Engineer: The target is an actinomycete protein of the calcium-binding EF-hand superfamily, possibly just one domain of it.

Target sequence: MQRKHRLAFSHFDRDHNGYIERTDLEGLGVRILSQFEDSPTSAKGKAVVGSFDGIWAALAQQCDKDADGRIDPAEYHRGMTEAFVERPADYEQTFRPAVKAVLDLADVDGDGALSRDEFVRIQNAFGTADDQIDEAFRRMDTDGDGRLTVEELTEAVRQFYVGTQDDAVGNWFFGAS

Starting minibinder, 63 residues: SLSPEDQENEKFVIAYLRRTLGMRVVRFYLRYKRRHPGEYKEDFYYLFPVYLRWREEQRRRNQ

The predicted pose of the binder on its target:
Amino acid sequence: MQRKHRLAFSHFDRDHNGYIERTDLEGLGVRILSQFEDSPTSAKGKAVVGSFDGIWAALAQQCDKDADGRIDPAEYHRGMTEAFVERPADYEQTFRPAVKAVLDLADVDGDGALSRDEFVRIQNAFGTADDQIDEAFRRMDTDGDGRLTVEELTEAVRQFYVGTQDDAVGNWFFGAS
Amino acid sequence: SLSPEDQENEKFVIAYLRRTLGMRVVRFYLRYKRRHPGEYKEDFYYLFPVYLRWREEQRRRNQ
Repeated sequence: MQRKHRLAFSHFDRDHNGYIERTDLEGLGVRILSQFEDSPTSAKGKAVVGSFDGIWAALAQQCDKDADGRIDPAEYHRGMTEAFVERPADYEQTFRPAVKAVLDLADVDGDGALSRDEFVRIQNAFGTADDQIDEAFRRMDTDGDGRLTVEELTEAVRQFYVGTQDDAVGNWFFGAS
Repeated sequence: SLSPEDQENEKFVIAYLRRTLGMRVVRFYLRYKRRHPGEYKEDFYYLFPVYLRWREEQRRRNQ
């Protein structure tokens, strides 16, 4: 679990100052939208930025014990464990809306599956290196058809953030690092 | 279109986007401004407060 928490922390802390702050979540949402040439005020954009505001609010409440507006890696690890890994219903209430908003954005055709390119665009927003994106896609595309269903991706993301099984494919959603 | 004050502040938002999200994002918003000026105005009203919060966070880090 600590490896996945460190990786998720690094996705949020893009300037590597050692803290997650509100604008890290806001910036991630805008970066995701830009990959799909969408904006924070469109219908899909509002869903993304609104759900990311919800994630920040929950992280701040559960992790930012000093109320100083920033979360260090130890606070993140403890807060994620106590609030979400141990409480799956709270994950569903807080993170699932964001997962849905991002996957609805990325599923341009609305056919319930993402192409490799759509998956790559999500990963680019998180800063995942190309070889890690390739590894993640390869692990999840078990039938080799170059598409991942929204259902598979939703479960993989759950496995990554709050899953406790060492062999779950979602552990590699952002690659091996 | 943006008010005269907001037009002046637009430069700060664009610089923020370039610094934190990259030139691809900047090129998207400049194209978006040209093609969808009403929606761009609403996006500016979303992004300017984000820039102000980011600026304050940077100020705190330097203390």

Where does the binder sit?

Analyst: Three-helix in design, it lies along the target's helical stretch from R22 to Q35 and the loop from E37 to T41. All structures and binding outcomes here are computed predictions, not measurements.

Engineer: The first trial is Y29R, in binder helix 2. The tyrosine only grazes target V30, S39 and P40. What happens?

Analyst: It is predicted to impair binding severely, leaving no reliable pose. Such light contacts don't explain that; the ring may support the binder's own fold.

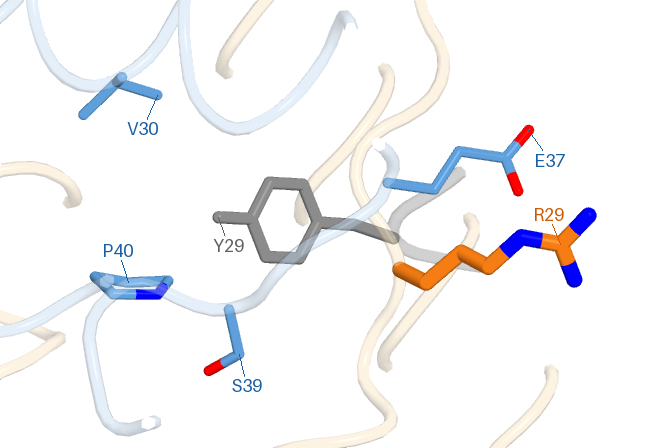
Y29R near target V30, S39 and P40, with the old side chain gray, the new one orange and target residues blue. Dashes in these pictures mark polar contacts in a single prediction; the text counts only contacts that most of the models share.

Engineer: What about L21R? This helix 1 leucine rests on target G27, V30 and R31.

Analyst: The calculation strongly disfavors it, and no dependable pose emerges. A positive charge probably suits neither that nonpolar patch nor the target's nearby R31.

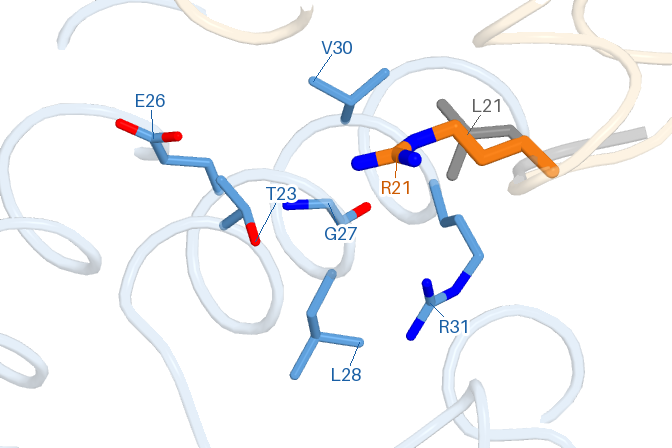
L21R beside target G27, V30 and R31.

Engineer: V50K changes a helix 3 valine lying against target E26.

Analyst: That is a far poorer predicted binder, with its placement uncertain. Lysine could in principle pair with glutamate, but the spot may need compact packing instead.

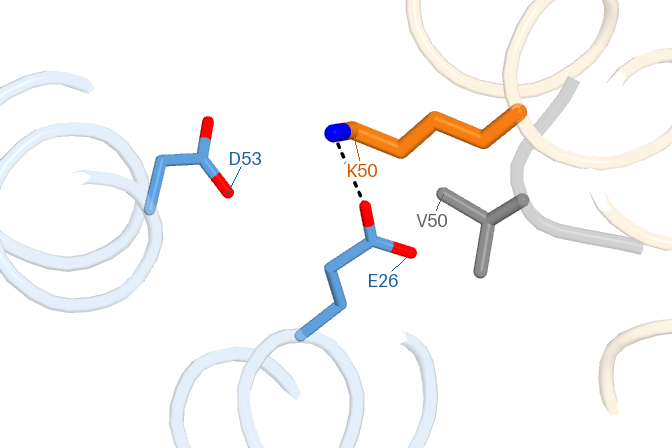
V50K with target E26 and D53.

Engineer: Take Y29A with L47M. Binder Y29 skims target V30, S39 and P40, while L47, in helix 3, brushes V30.

Analyst: Expect a much weaker binder, without a trustworthy pose. Either swap could be responsible, though both replacements of Y29 so far remove its ring.

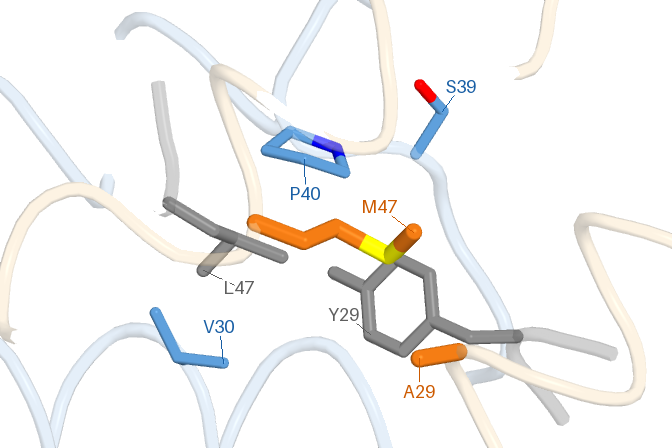
L47M and Y29A near target V30, S39 and P40.

Engineer: And L21K, replacing the leucine on target G27, V30 and R31?

Analyst: Predicted binding falls sharply, and the pose is unresolved. As with arginine, a charge probably fits this patch badly.

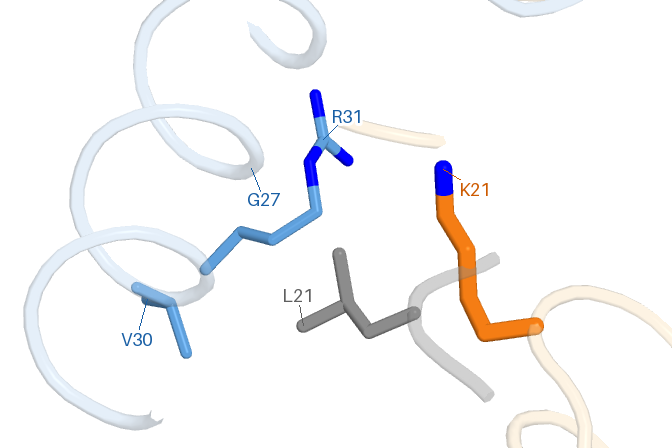
L21K overlaid on the earlier pose, with target G27, V30 and R31.

Engineer: Next come F28K, Y46L and R53N. Binder F28 lies on target E37 and D38, and Y46 on P40 and V49. Binder R53 forms a salt bridge with target E26 and leans on the like-charged R22.

Analyst: The set is heavily disfavored by the calculation, with no credible pose. Losing aromatic surface or the salt bridge could each matter.

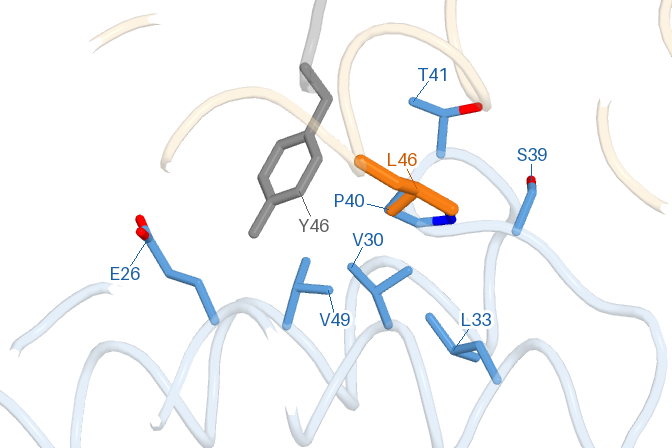
Y46L overlaid on the earlier pose, with target P40 and V49.

Engineer: How does L47H fare alone? The leucine just brushes target V30.

Analyst: It is expected to bind far more weakly and finds no settled position. That faint contact is little explanation; a polar ring may disturb packing within the binder.

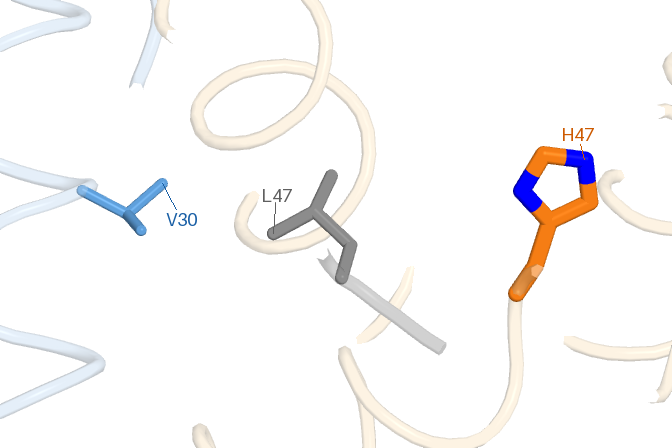
L47H overlaid on the earlier pose, with target V30.

Engineer: Consider L21Y, Y29Q and R53Y. Binder L21 covers target G27, V30 and R31, Y29 grazes V30, S39 and P40, and R53 meets R22 and E26.

Analyst: This is a much poorer predicted binder, lacking a reliable pose. The salt bridge partner and the ring at binder position 29 both go, so the tyrosine at 21 can't be judged separately.

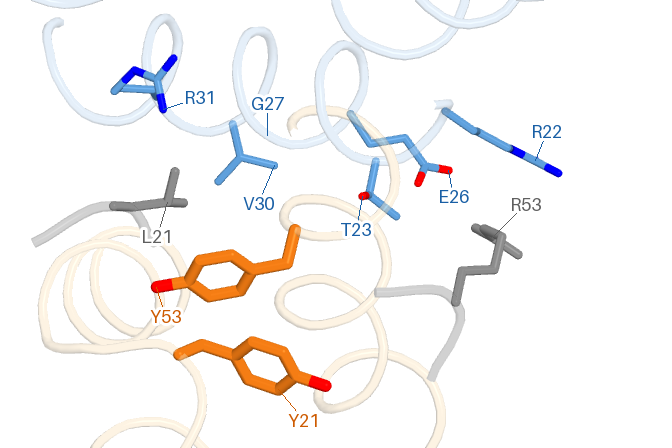
R53Y and L21Y overlaid on the earlier pose, with target R22, E26, G27 and V30.

Engineer: Now E42F, W54H and E57N, all in helix 3. Binder E42 touches target T41, and W54 touches T23. Binder E57 hydrogen-bonds to target T23 and sits against the like-charged E21.

Analyst: Together they are predicted to impair binding greatly, and no clear pose remains. Weakened contact around target T23 is one possible cause.

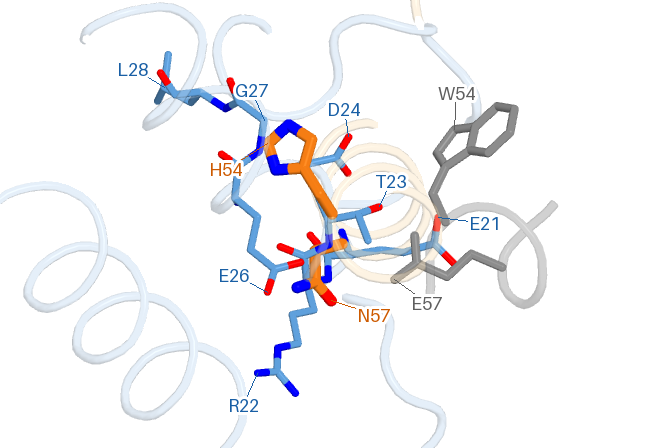
E57N and W54H overlaid on the earlier pose, with target E21, R22 and T23.

Engineer: What of R24F with W54Y? Binder R24, in helix 2, rests on target Q35, and W54 on T23.

Analyst: The pair is predicted to improve binding and becomes the running best. Binder F24 covers target S34 and Q35, Y54 keeps T23, and V25 now reaches target R31. A flat ring may lie better on this helix than a flexible, charged chain, although the swaps aren't separated here.

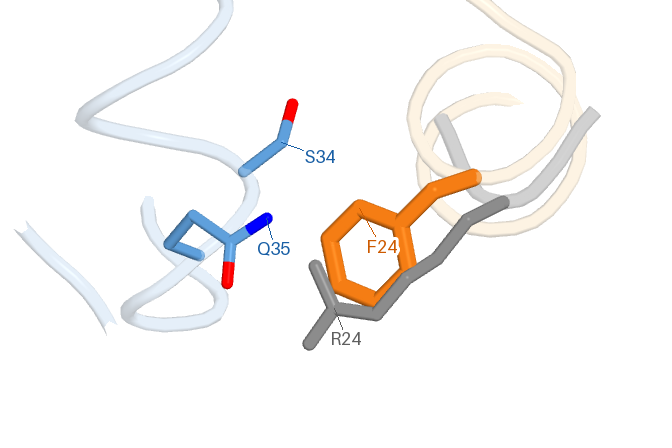
R24F beside target S34 and Q35.

Engineer: On that design, L21F replaces the leucine against target G27, V30 and R31.

Analyst: The calculation disfavors it by a wide margin, yielding no dependable pose. Phenylalanine is still nonpolar, so its shape may be awkward in these surroundings.

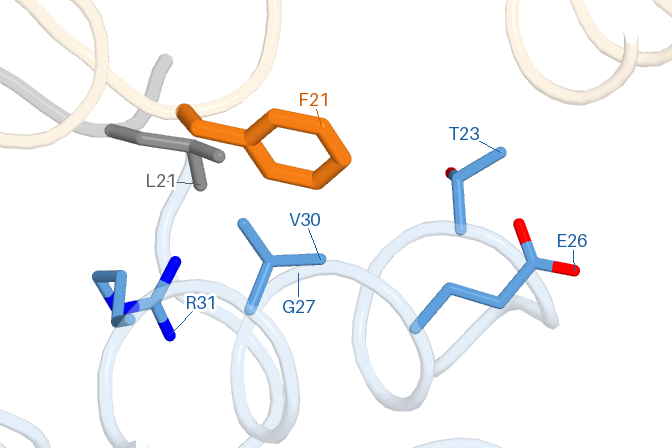
L21F with target T23, G27, V30 and R31.

Engineer: Then V25A with E57L. Binder V25, in helix 2, touches target R31. Binder E57 lies by target E21 and hydrogen-bonds to T23 and the backbone of R22 and T23.

Analyst: A far weaker binder is expected, its pose undetermined. Leucine's side chain can't make those hydrogen bonds and alanine offers less packing; either might account for it.

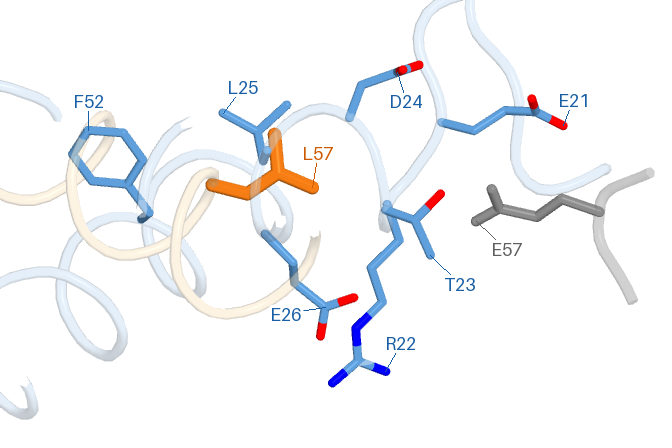
E57L overlaid on the earlier pose, with target E21, R22 and T23.

Engineer: Y16F removes a hydroxyl in helix 1, where the tyrosine skims target T23.

Analyst: It is a better predicted binder, so it joins the running best. Binder F16 has no persistent target contact, but D43 gains packing on target S39, and L47 on V30. The benefit looks indirect, perhaps a subtle resettling of the helices.

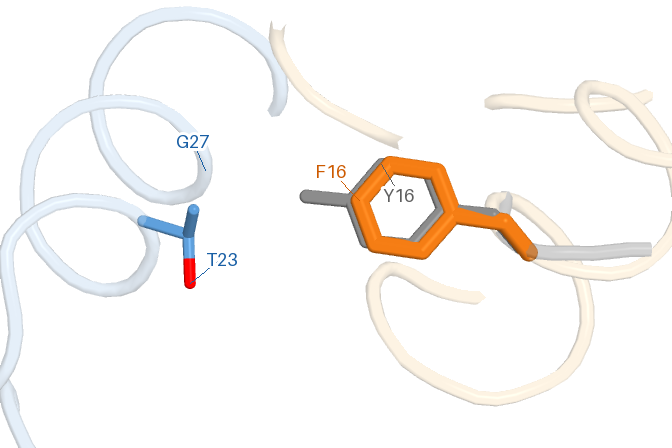
Y16F near target T23 and G27.

Engineer: With F16 in place, what does L21F do? The leucine still sits on target G27, V30 and R31.

Analyst: It is predicted to impair binding badly. The ring keeps the same partners, but binder F24 loses target R31, and V25 loses R31 and S34. The extra bulk may push helix 2 away.

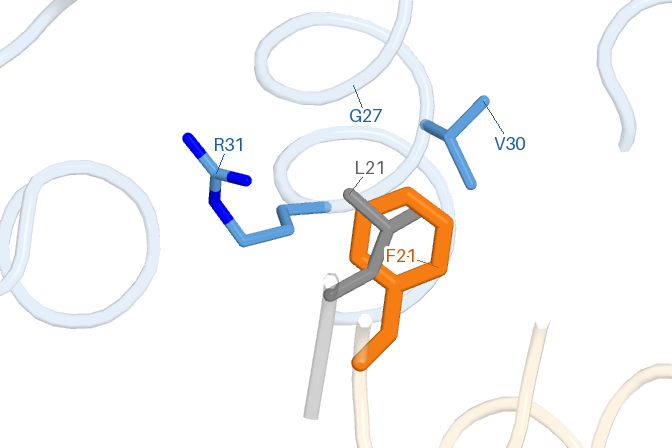
L21F against target G27, V30 and R31.

Engineer: How about F28L with E42Q? Binder F28 now spans target S34, E37 and D38, and E42 touches T41.

Analyst: The calculation disfavors them. Binder Q42 keeps target T41, but L28 misses D38, and F24 and V25 lose contacts too. The smaller side chain at 28 is a plausible cause, though it isn't isolated.

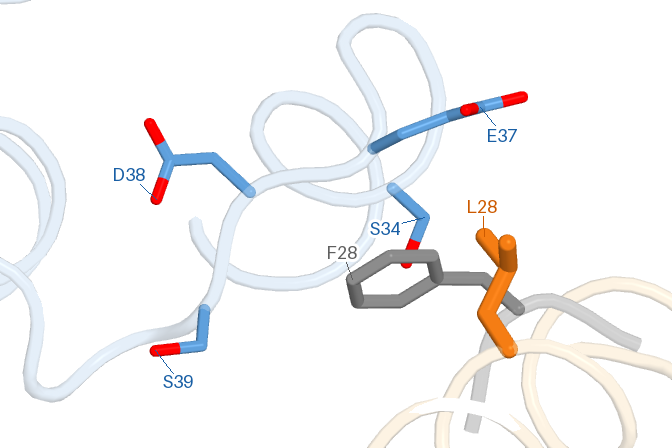
F28L with target S34, E37 and D38.

Engineer: Suppose L21F comes with F48L. Binder L21 meets target G27, V30 and R31, while F48, in helix 3, has no lasting target contact.

Analyst: Predicted binding is essentially unchanged, and the running best stays. Binder F21 now lies on target T23, E26, G27 and V30, away from R31. Since L21F alone does so poorly in this design, F48L seems to compensate, perhaps by making room within the binder.

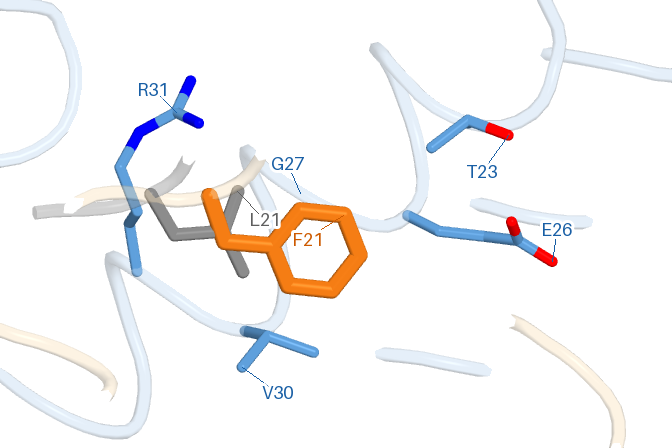
L21F beside target T23, E26, G27 and V30.

Engineer: F24R restores the original arginine. The phenylalanine currently covers target R31, S34 and Q35.

Analyst: That is a poorer predicted binder. Binder R24 merely grazes target Q35 and N124, and V25 loses target R31 and S34. This single swap supports the ring's value, probably as packing that seats helix 2.

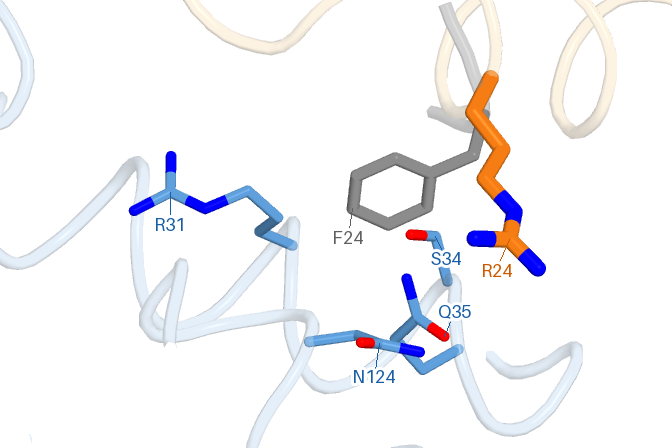
F24R with target R31, S34, Q35 and N124.

Engineer: Take L21W, R60Y and R61N. Binder L21 lies on target G27, V30 and R31. In helix 3, R60 brushes target D68, while R61 forms salt bridges with D15 and E21 and touches N17.

Analyst: The calculation rates it about level, so nothing is carried forward. Binder W21 spreads over target T23, E26, G27 and V30 and hydrogen-bonds to the T23 backbone. Binder Y60 makes no stable contact, and N61 only skims target E21 and R70. New packing may offset the lost salt bridges.

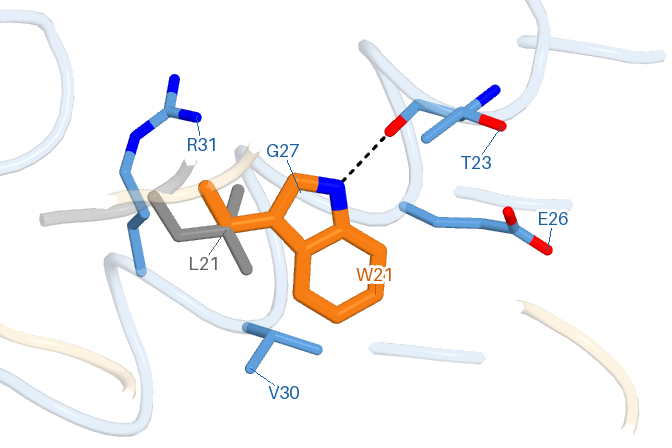
L21W beside target T23, E26, G27 and V30.

Engineer: And T20N, L21F and D43F? In helix 1, T20 grazes target R31 and L21 covers G27, V30 and R31. In helix 3, D43 hydrogen-bonds to target S39 and T41 and rests on S39 and P40.

Analyst: This is expected to be a stronger binder, and all three swaps are kept. Binder N20 still grazes target R31, F21 lies on T23, E26, G27 and V30, and F43 trades hydrogen bonds for ring packing on S39 and P40. Binder F16 gains contact with target T23, and R53 hydrogen-bonds to it, while some contacts around helix 2 are lost. The companion swaps may let F21 settle differently, but none earns the credit alone.

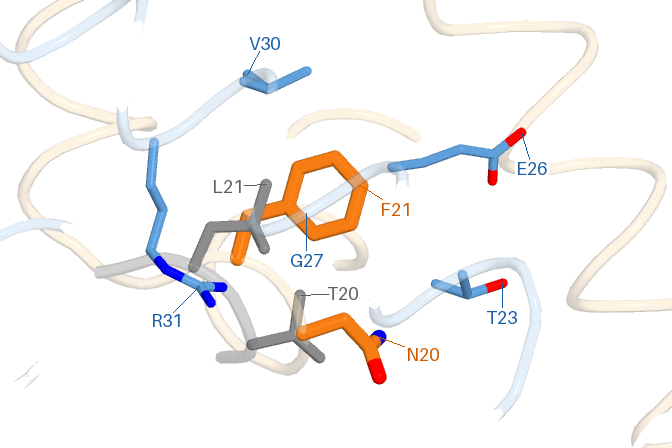
L21F and T20N with target T23, E26, G27, V30 and R31.

Engineer: Which design is best overall?

Analyst: That one, carrying Y16F, T20N, L21F, R24F, D43F and W54Y. It is a far better predicted binder than the start, with a confidently modelled interface.

Final sequence: SLSPEDQENEKFVIAFLRRNFGMFVVRFYLRYKRRHPGEYKEFFYYLFPVYLRYREEQRRRNQ

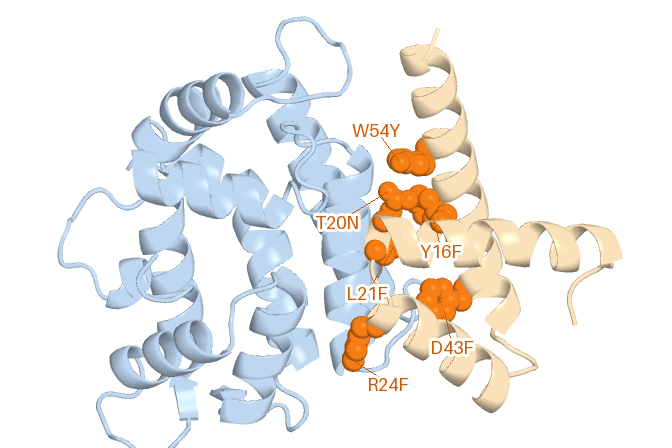
The whole final complex, with the target pale blue, the binder pale orange and side chains that differ from the start as orange spheres.

Engineer: So what does this target want from a binder?

Analyst: The predictions favor nonpolar packing along the target's helix: binder F16 and Y54 at T23, F21 across G27 and V30, V25 at V30 and R31, V50 at E26, and F24 on S34 and Q35. Position 21 takes leucine, while a large ring is tolerated only alongside certain other swaps. Aromatic binder residues F28, Y32, F43 and Y46 cover the target's loop from E37 to P40. Salt bridges join binder R31 to target E37, R53 to E26, and R61 to E21, though the need for each is not isolated.

The calculations argue against positive charge at binder positions 21, 24 and 50. They also disfavor arginine at 29 and histidine at 47, so even residues that hardly meet the target deserve caution.